Biochemist: The target is a carrier domain-containing protein from the Microgenomates group, possibly just one domain of it: MDRQDILKTIQTVCSETIGIDPKEITPHADLRDDLGLSLPDIANILTNLQAPLHLVIPKEQVKSLLVDMVTVEDIITFVEDELVMS

The starting binder is a nanobody, numbered sequentially along its chain: QVQLVETGGGLVQAGGSLRLSCAASGNISSIAAYGWFRQAPGKQRELVAAIINGWLELYADSVKGRFTISRDNTKGSVYLQMNSLKPEDTAVYYCAAETEGRGGPAQSYWGRGTQVTVSS

This is the structural model for those sequences.
């Protein structure tokens, strides 16, 4: 699964979970300041990424990600790293 | 509309403790998360602690084990207990409340902030 496929999946999940226009979801977009995503929104998006990406994200990892993630790029990088390790 | 008012800031010596309180009023039934953010001079605002949907408590690494977020359902207040304070904890602390997005961006509400100063 390449980077563009990962971004497309993120766009689909964001649109289905929150209703944000997928065109607004670019790698440099700030999750909070540009996209208006709250902490509950980001948590829901991470949860909903698990099935289409065949990932399991433990609760403690969700907490760490919510603290550290700033941009869509951070989600893409996380997914890339998890897919390499699987 | 949601209004948030922080109290409990002040000057304290290193190693001391403070308890911040946040009173939330207005249409608070839609709030899915409460949090504390801080901003030191010349730095970006950073997440300190949050409680999401009453079950997910998260903390910045720099405050884990020293700070505790809590909510008093009886009083409808959100608290940040800050123990073992360090000079690097000096900042303006903001209470925040957030909704979930529904067909668009979430709503975020912020207090005016309370100054915490930790002297060495």
């Amino acid at each position: 699964m390449d980077r563009q496929d990962i971004l497309k999946t993120i766009q689909t999940v964001c649109s289905e979970t929150i209703g944000i226009d997928p065109k607004e979801i670019t790698p440099h977009a700030d999750l909070r300041d540009d996209l208006g995503l709250s902490l509950p929104d980001i948590a829901n998006i991470l949860t909903n990424l698990q099935a289409p990406l065949h990932l399991v994200i433990p609760k403690e990892q969700v907490k760490s990600l919510l603290v550290d993630m700033v941009t869509v790029e951070d989600i893409i990088t996380f997914v890339e790293d998890e897919l390499v390790m699987s | 509309q949601v209004q948030l008012v922080e109290t409990g800031g002040g000057l304290v010596q290193a190693g001391g403790s403070l308890r911040l309180s946040c009173a939330a009023s207005g249409n608070i039934s839609s709030i899915a998360a409460y949090g504390w953010f801080r901003q030191a001079p010349g730095k970006q605002r950073e997440l300190v602690a949050a409680i999401i949907n009453g079950w997910l408590e998260l903390y910045a690494d720099s405050v884990k084990g020293r700070f505790t977020i809590s909510r008093d359902n009886t009083k409808g207040s959100v608290y940040l207990q800050m123990n073992s304070l360090k000079p690097e904890d000096t900042a303006v602390y903001y209470c925040a409340a957030e909704t979930e997005g529904r067909g668009g961006p979430a709503q975020s509400y912020w207090g005016r902030g309370t100054q915490v100063t930790v002297s060495s």

Where does it sit?

Structural biologist: Its CDR2 lies against the target's helical residues L39, P40, K59, K63, L66 and V67. Its CDR3 makes polar contacts with the target's R32, I18, G36, S38, D41 and N44. All structures and binding changes here are computed, and none is confirmed by measurement. Each mutant is compared with the template, the best design up to that point.

Biochemist: Could I52->V/L58->I cost the binder some of its grip?

Structural biologist: No, the predicted grip tightens, and this mutant becomes the template. Both edits are in CDR2. The smaller V52 still rests on the target's L39 and P40. I58 keeps the target's K63, L66 and V67 and adds L39, which framework L47 lets go. These branched side chains may fit the hydrophobic patch more snugly, though this mutant cannot separate their effects.

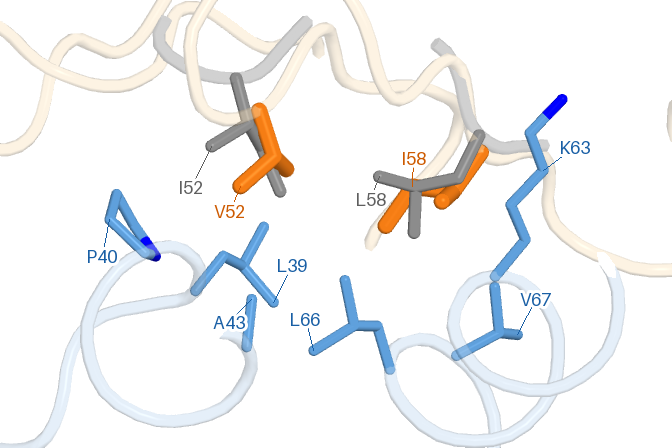
I52->V/L58->I near target L39, P40, K63, L66 and V67, with old side chains gray, new ones orange and target residues blue. The close-ups each come from a single predicted structure, whose polar contacts are dashed; the description keeps to bonds found in a majority of the models.

Biochemist: What about E57->Q/E98->D? Worth it?

Structural biologist: Probably not; binding is predicted to fall. CDR2 position 57 only grazes the target's K63 either way. In CDR3, D98 keeps the glutamate's salt bridge to target R32 and its contacts with S38 and L39. Elsewhere, binder E100 loses its hydrogen bond to target N44, and I58 leaves target L39. Other contacts appear, including a salt bridge from binder R45 to target D33, so the contacts give no clear explanation.

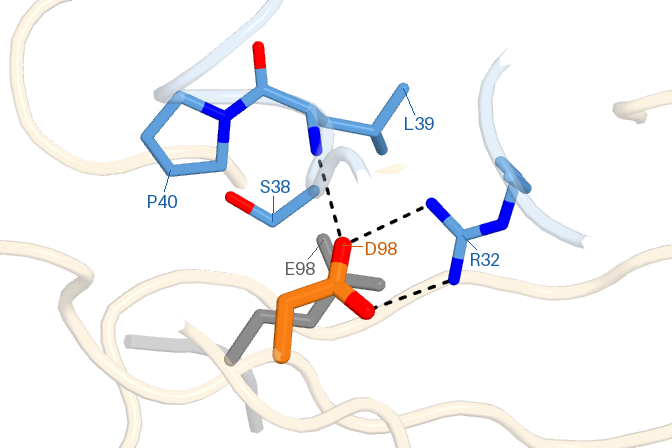
E98->D with target R32, S38, L39 and P40.

Biochemist: Does A32->I raise, lower or preserve binding?

Structural biologist: It lowers predicted binding sharply. In CDR1, A32 touches the target's P40, and with isoleucine no reliable complex emerges. I infer that there is room for a methyl group against that proline, but little more.

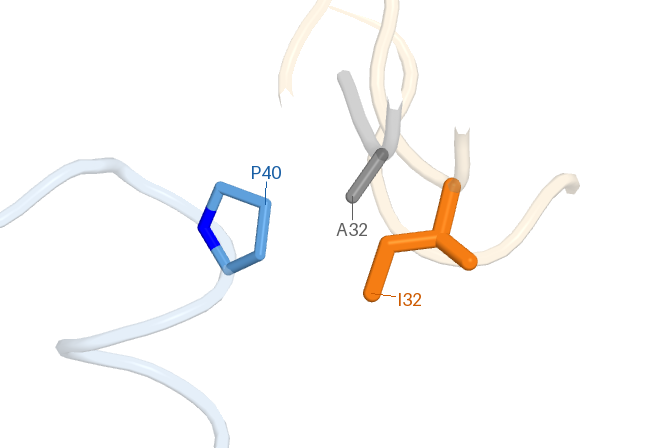
A32->I beside target P40.

Biochemist: Could E98->H loosen the grip?

Structural biologist: Yes, the predicted loss is large, and the binder's placement becomes uncertain. E98 pairs with the target's R32, touches S38 and hydrogen-bonds to the backbone of L39. A mostly neutral histidine probably cannot replace a carboxylate in both polar roles.

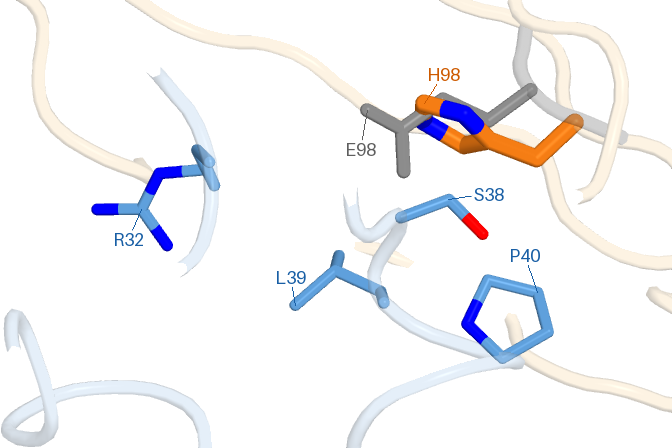
E98->H with target R32, S38 and L39.

Biochemist: Is G103->Y worth making?

Structural biologist: Probably not; weaker binding is expected. G103 in CDR3 forms a backbone-to-backbone hydrogen bond with the target's I18. Tyrosine finds no lasting contact, and binder A106 loses its hold on target G36 and S38. The loop may need a backbone shape that glycine adopts most easily.

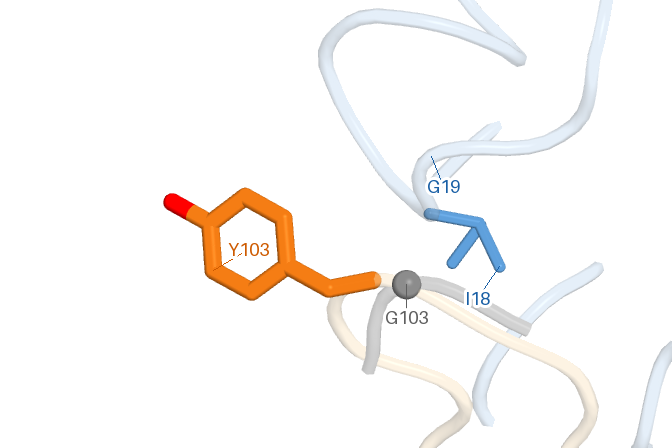
G103->Y near target I18 and G19.

Biochemist: Which way does N53->F/W55->Q move binding?

Structural biologist: Far down, in the prediction. In the template's CDR2, N53 skims the target's P40, A43 and N44, while W55 leans on K59. The mutant has no dependable binding position. Phenylalanine might crowd the helix, or glutamine might miss the ring's contact with the lysine, but I can't tell which matters.

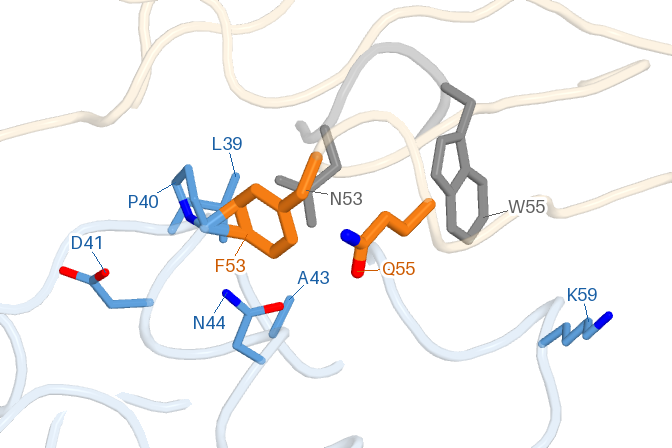
N53->F/W55->Q near target P40, A43, N44 and K59.

Biochemist: Could W55->Y cost some grip?

Structural biologist: No, the predicted grip tightens greatly, and Y55 joins the template. Like tryptophan, tyrosine lies against the target's K59, whose long aliphatic stem suits an aromatic partner. The new contacts are nearby: binder N53 now meets target P40 and hydrogen-bonds to N44. The smaller ring may let CDR2 settle closer.

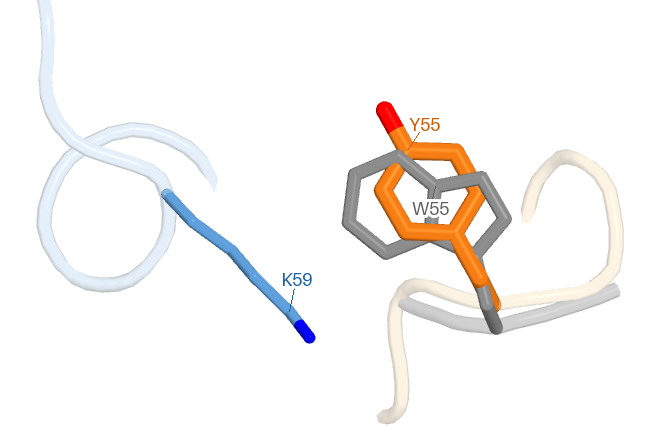
W55->Y beside target K59.

Biochemist: Would V52->L/I58->Y pay off?

Structural biologist: Probably not; binding is predicted to drop steeply. In the current template, V52 touches the target's L39, P40 and L66, and I58 touches L39, K63, L66 and V67. With both enlarged, the complex can't be modelled with confidence. Overfilling their shared patch is plausible, though either edit could be responsible.

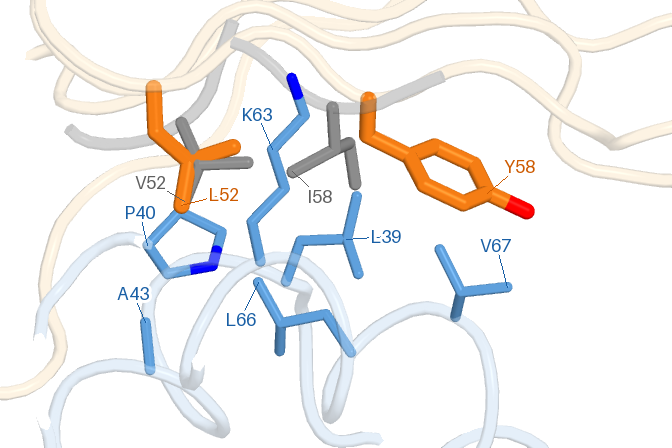
V52->L/I58->Y against target L39, P40, K63, L66 and V67.

Biochemist: Does G101->L raise, lower or preserve binding?

Structural biologist: It lowers it considerably, as computed. This CDR3 position keeps its backbone hydrogen bond to the target's D41, and leucine adds contact with I18. However, binder G103 loses its bond to that same I18, and N53 leaves target P40 and N44. The added bulk seems to displace more useful contacts than it makes.

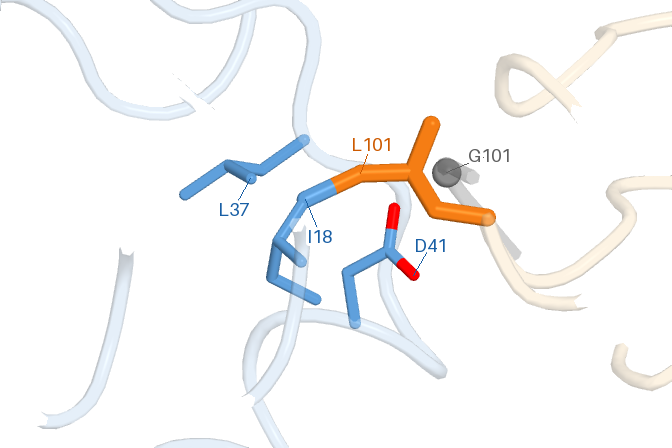
G101->L with target I18, L37 and D41.

Biochemist: Could going back with V52->I loosen the grip?

Structural biologist: Yes, it is predicted to loosen. Isoleucine keeps the target's L39 and P40 but misses L66. Binder N53 also loses target P40 and N44, and Y55 loses target K59. This single edit supports valine in the present template, perhaps because one extra carbon holds CDR2 away from the surface.

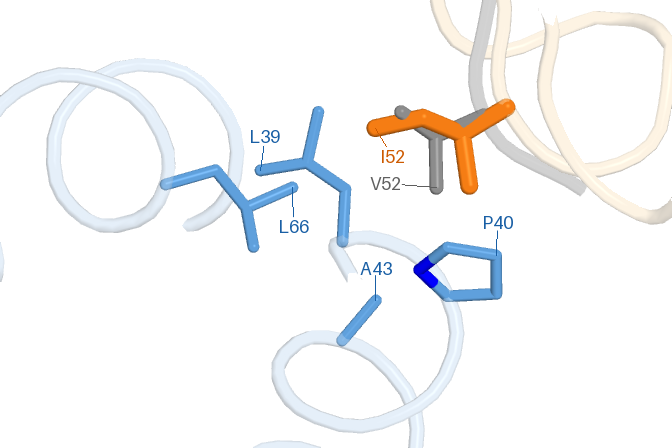
V52->I with target L39, P40 and L66.

Biochemist: How about L56->H? Worth it?

Structural biologist: Probably not; the prediction is weaker binding. L56 in CDR2 lies along the target's K59 and K63, whereas histidine keeps no consistent contact. Binder V52 loses target L66 and N53 loses P40 and N44, despite gains elsewhere, such as a backbone bond from binder G54 to target K59. A small polar ring probably covers the lysine stems poorly.

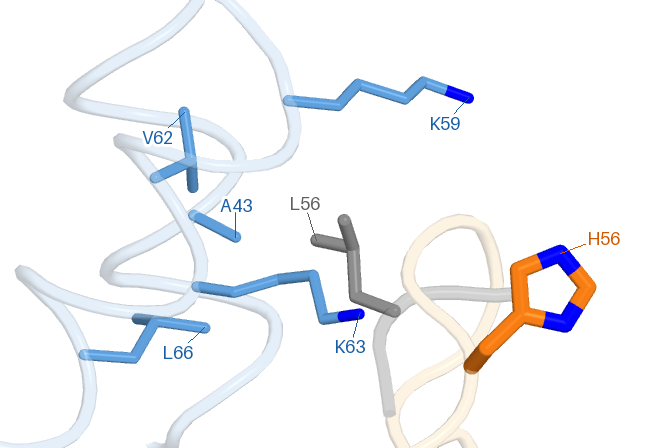
L56->H near target K59, V62, K63 and L66.

Biochemist: What does G103->L do to binding?

Structural biologist: It lowers it, in the model. The backbone hydrogen bond to target I18 disappears, and leucine merely brushes that residue. Tyrosine lost the same bond, which suggests that backbone geometry matters more here than hydrophobic surface.

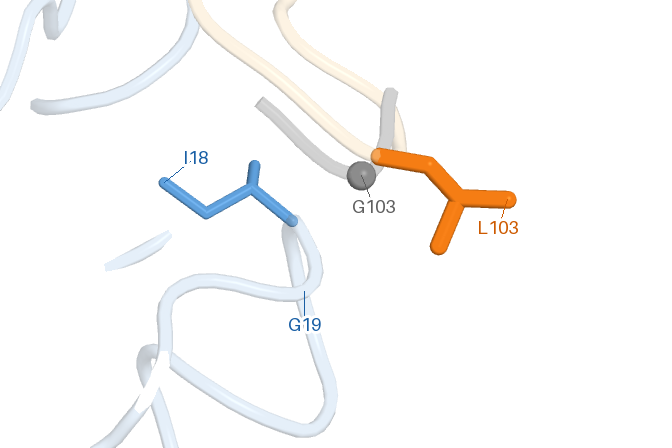
G103->L near target I18 and G19.

Biochemist: Could L56->Q/E98->R cost the binder its grip?

Structural biologist: Yes, the predicted grip is far weaker, and the binder docks differently. Q56 has no persistent partner in place of the target's two lysines. R98 abandons target R32, S38 and L39, instead contacting the target's V56 and forming a salt bridge with its E82. Repulsion from R32 would fit the histidine result, where the negative charge was also lost, but Q56 may contribute too.

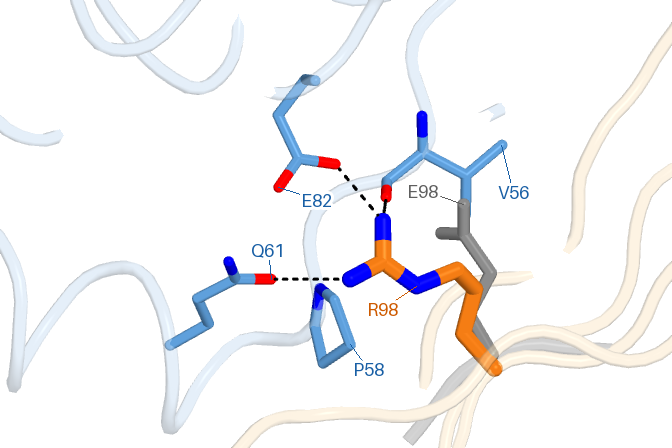
E98->R with target V56, P58, Q61 and E82, the old binder superimposed on the new pose.

Biochemist: Is N53->V worth a try?

Structural biologist: Probably not; a large loss of binding is expected. N53 touches the target's P40 and hydrogen-bonds to N44, and valine maintains neither contact. Binder V52 also loses target L66, although CDR3 picks up contacts with target I18 and G36. Valine's side chain cannot hydrogen-bond, so the amide likely helps seat CDR2.

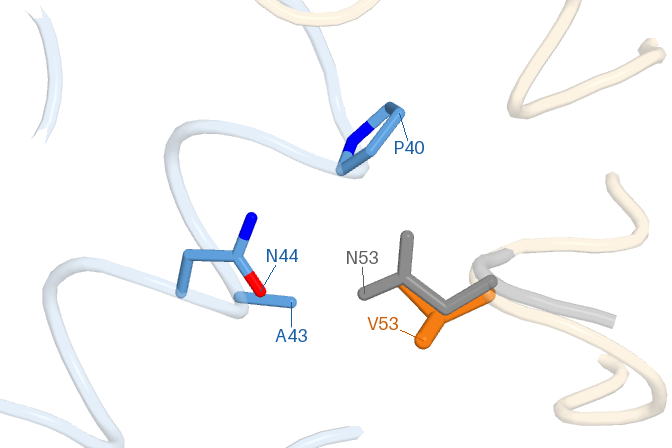
N53->V near target P40, A43 and N44.

Biochemist: Does E100->S raise, lower or preserve binding?

Structural biologist: It lowers predicted binding a great deal. E100 in CDR3 hydrogen-bonds to the target's N44, while the shorter serine bonds to D41 instead. Reaching N44 may be important, though swapping one hydrogen bond for another doesn't fully explain so large a fall.

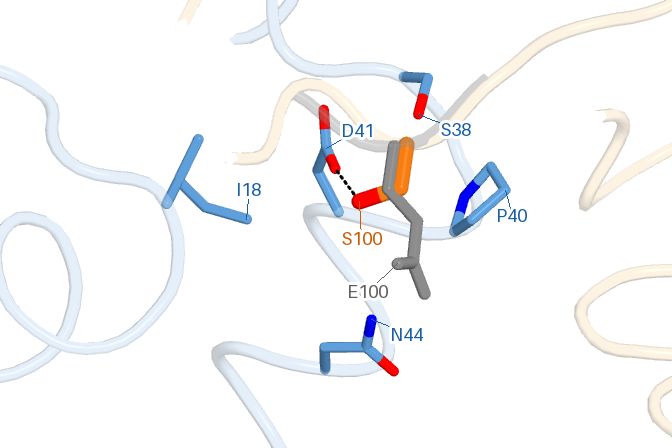
E100->S with target P40, D41 and N44.

Biochemist: Could L56->Y weaken the grip?

Structural biologist: No, the predicted grip tightens, and Y56 enters the template. Tyrosine keeps leucine's contacts with target K59 and K63 and extends to A43, V62 and L66. The backbones of binder Y55 and E57 also gain hydrogen bonds to target K59 and K63, respectively. Its broad ring appears to fill a hydrophobic space between helices that leucine only partly covers and that the more polar histidine and glutamine fail to hold.

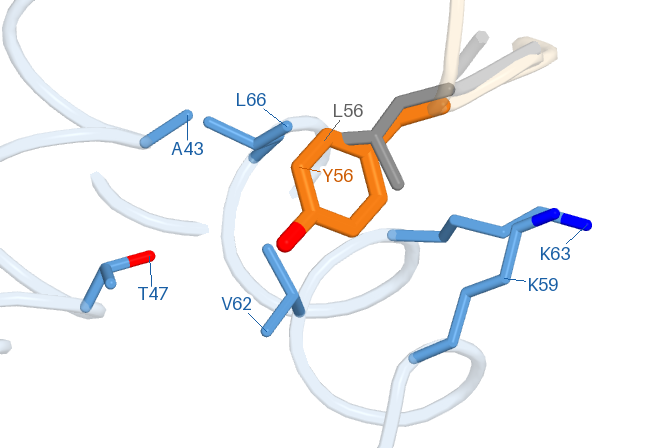
L56->Y among target A43, K59, V62, K63 and L66.

Biochemist: Which design comes out best overall?

Structural biologist: The one carrying I52->V/W55->Y/L56->Y/L58->I, all in CDR2. It is predicted to bind far better than the starting nanobody, and its interface is modelled with confidence.

Its sequence is: QVQLVETGGGLVQAGGSLRLSCAASGNISSIAAYGWFRQAPGKQRELVAAIVNGYYEIYADSVKGRFTISRDNTKGSVYLQMNSLKPEDTAVYYCAAETEGRGGPAQSYWGRGTQVTVSS

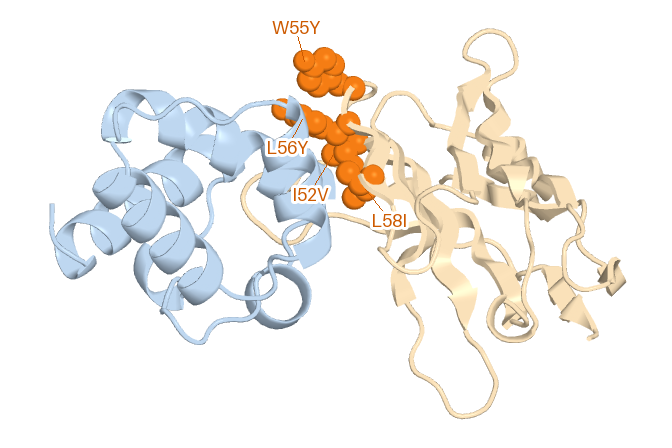
The whole final complex, with the target pale blue, the binder pale orange and the side chains that differ from the start as orange spheres.

Biochemist: So what does this target want from a binder?

Structural biologist: The predictions favor a closely fitted CDR2. Compact branched side chains, V52 and I58, cover the target's L39, P40, L66 and V67, though I58 is never assessed alone. Tyrosines at 55 and 56 lie along the target's lysines, with Y56 reaching A43, V62 and L66. N53 supplies an amide for target N44, and A32 in CDR1 stays small against target P40.

In CDR3, they favor keeping the polar contacts: E98 with target R32 and the L39 backbone, E100 with target N44, and glycines at 101 and 103, whose backbones bond to target D41 and I18. They argue against added bulk at binder positions 32, 52, 101 and 103, histidine at 56, a hydrophobic replacement at 53, serine at 100, and removing the negative charge at 98.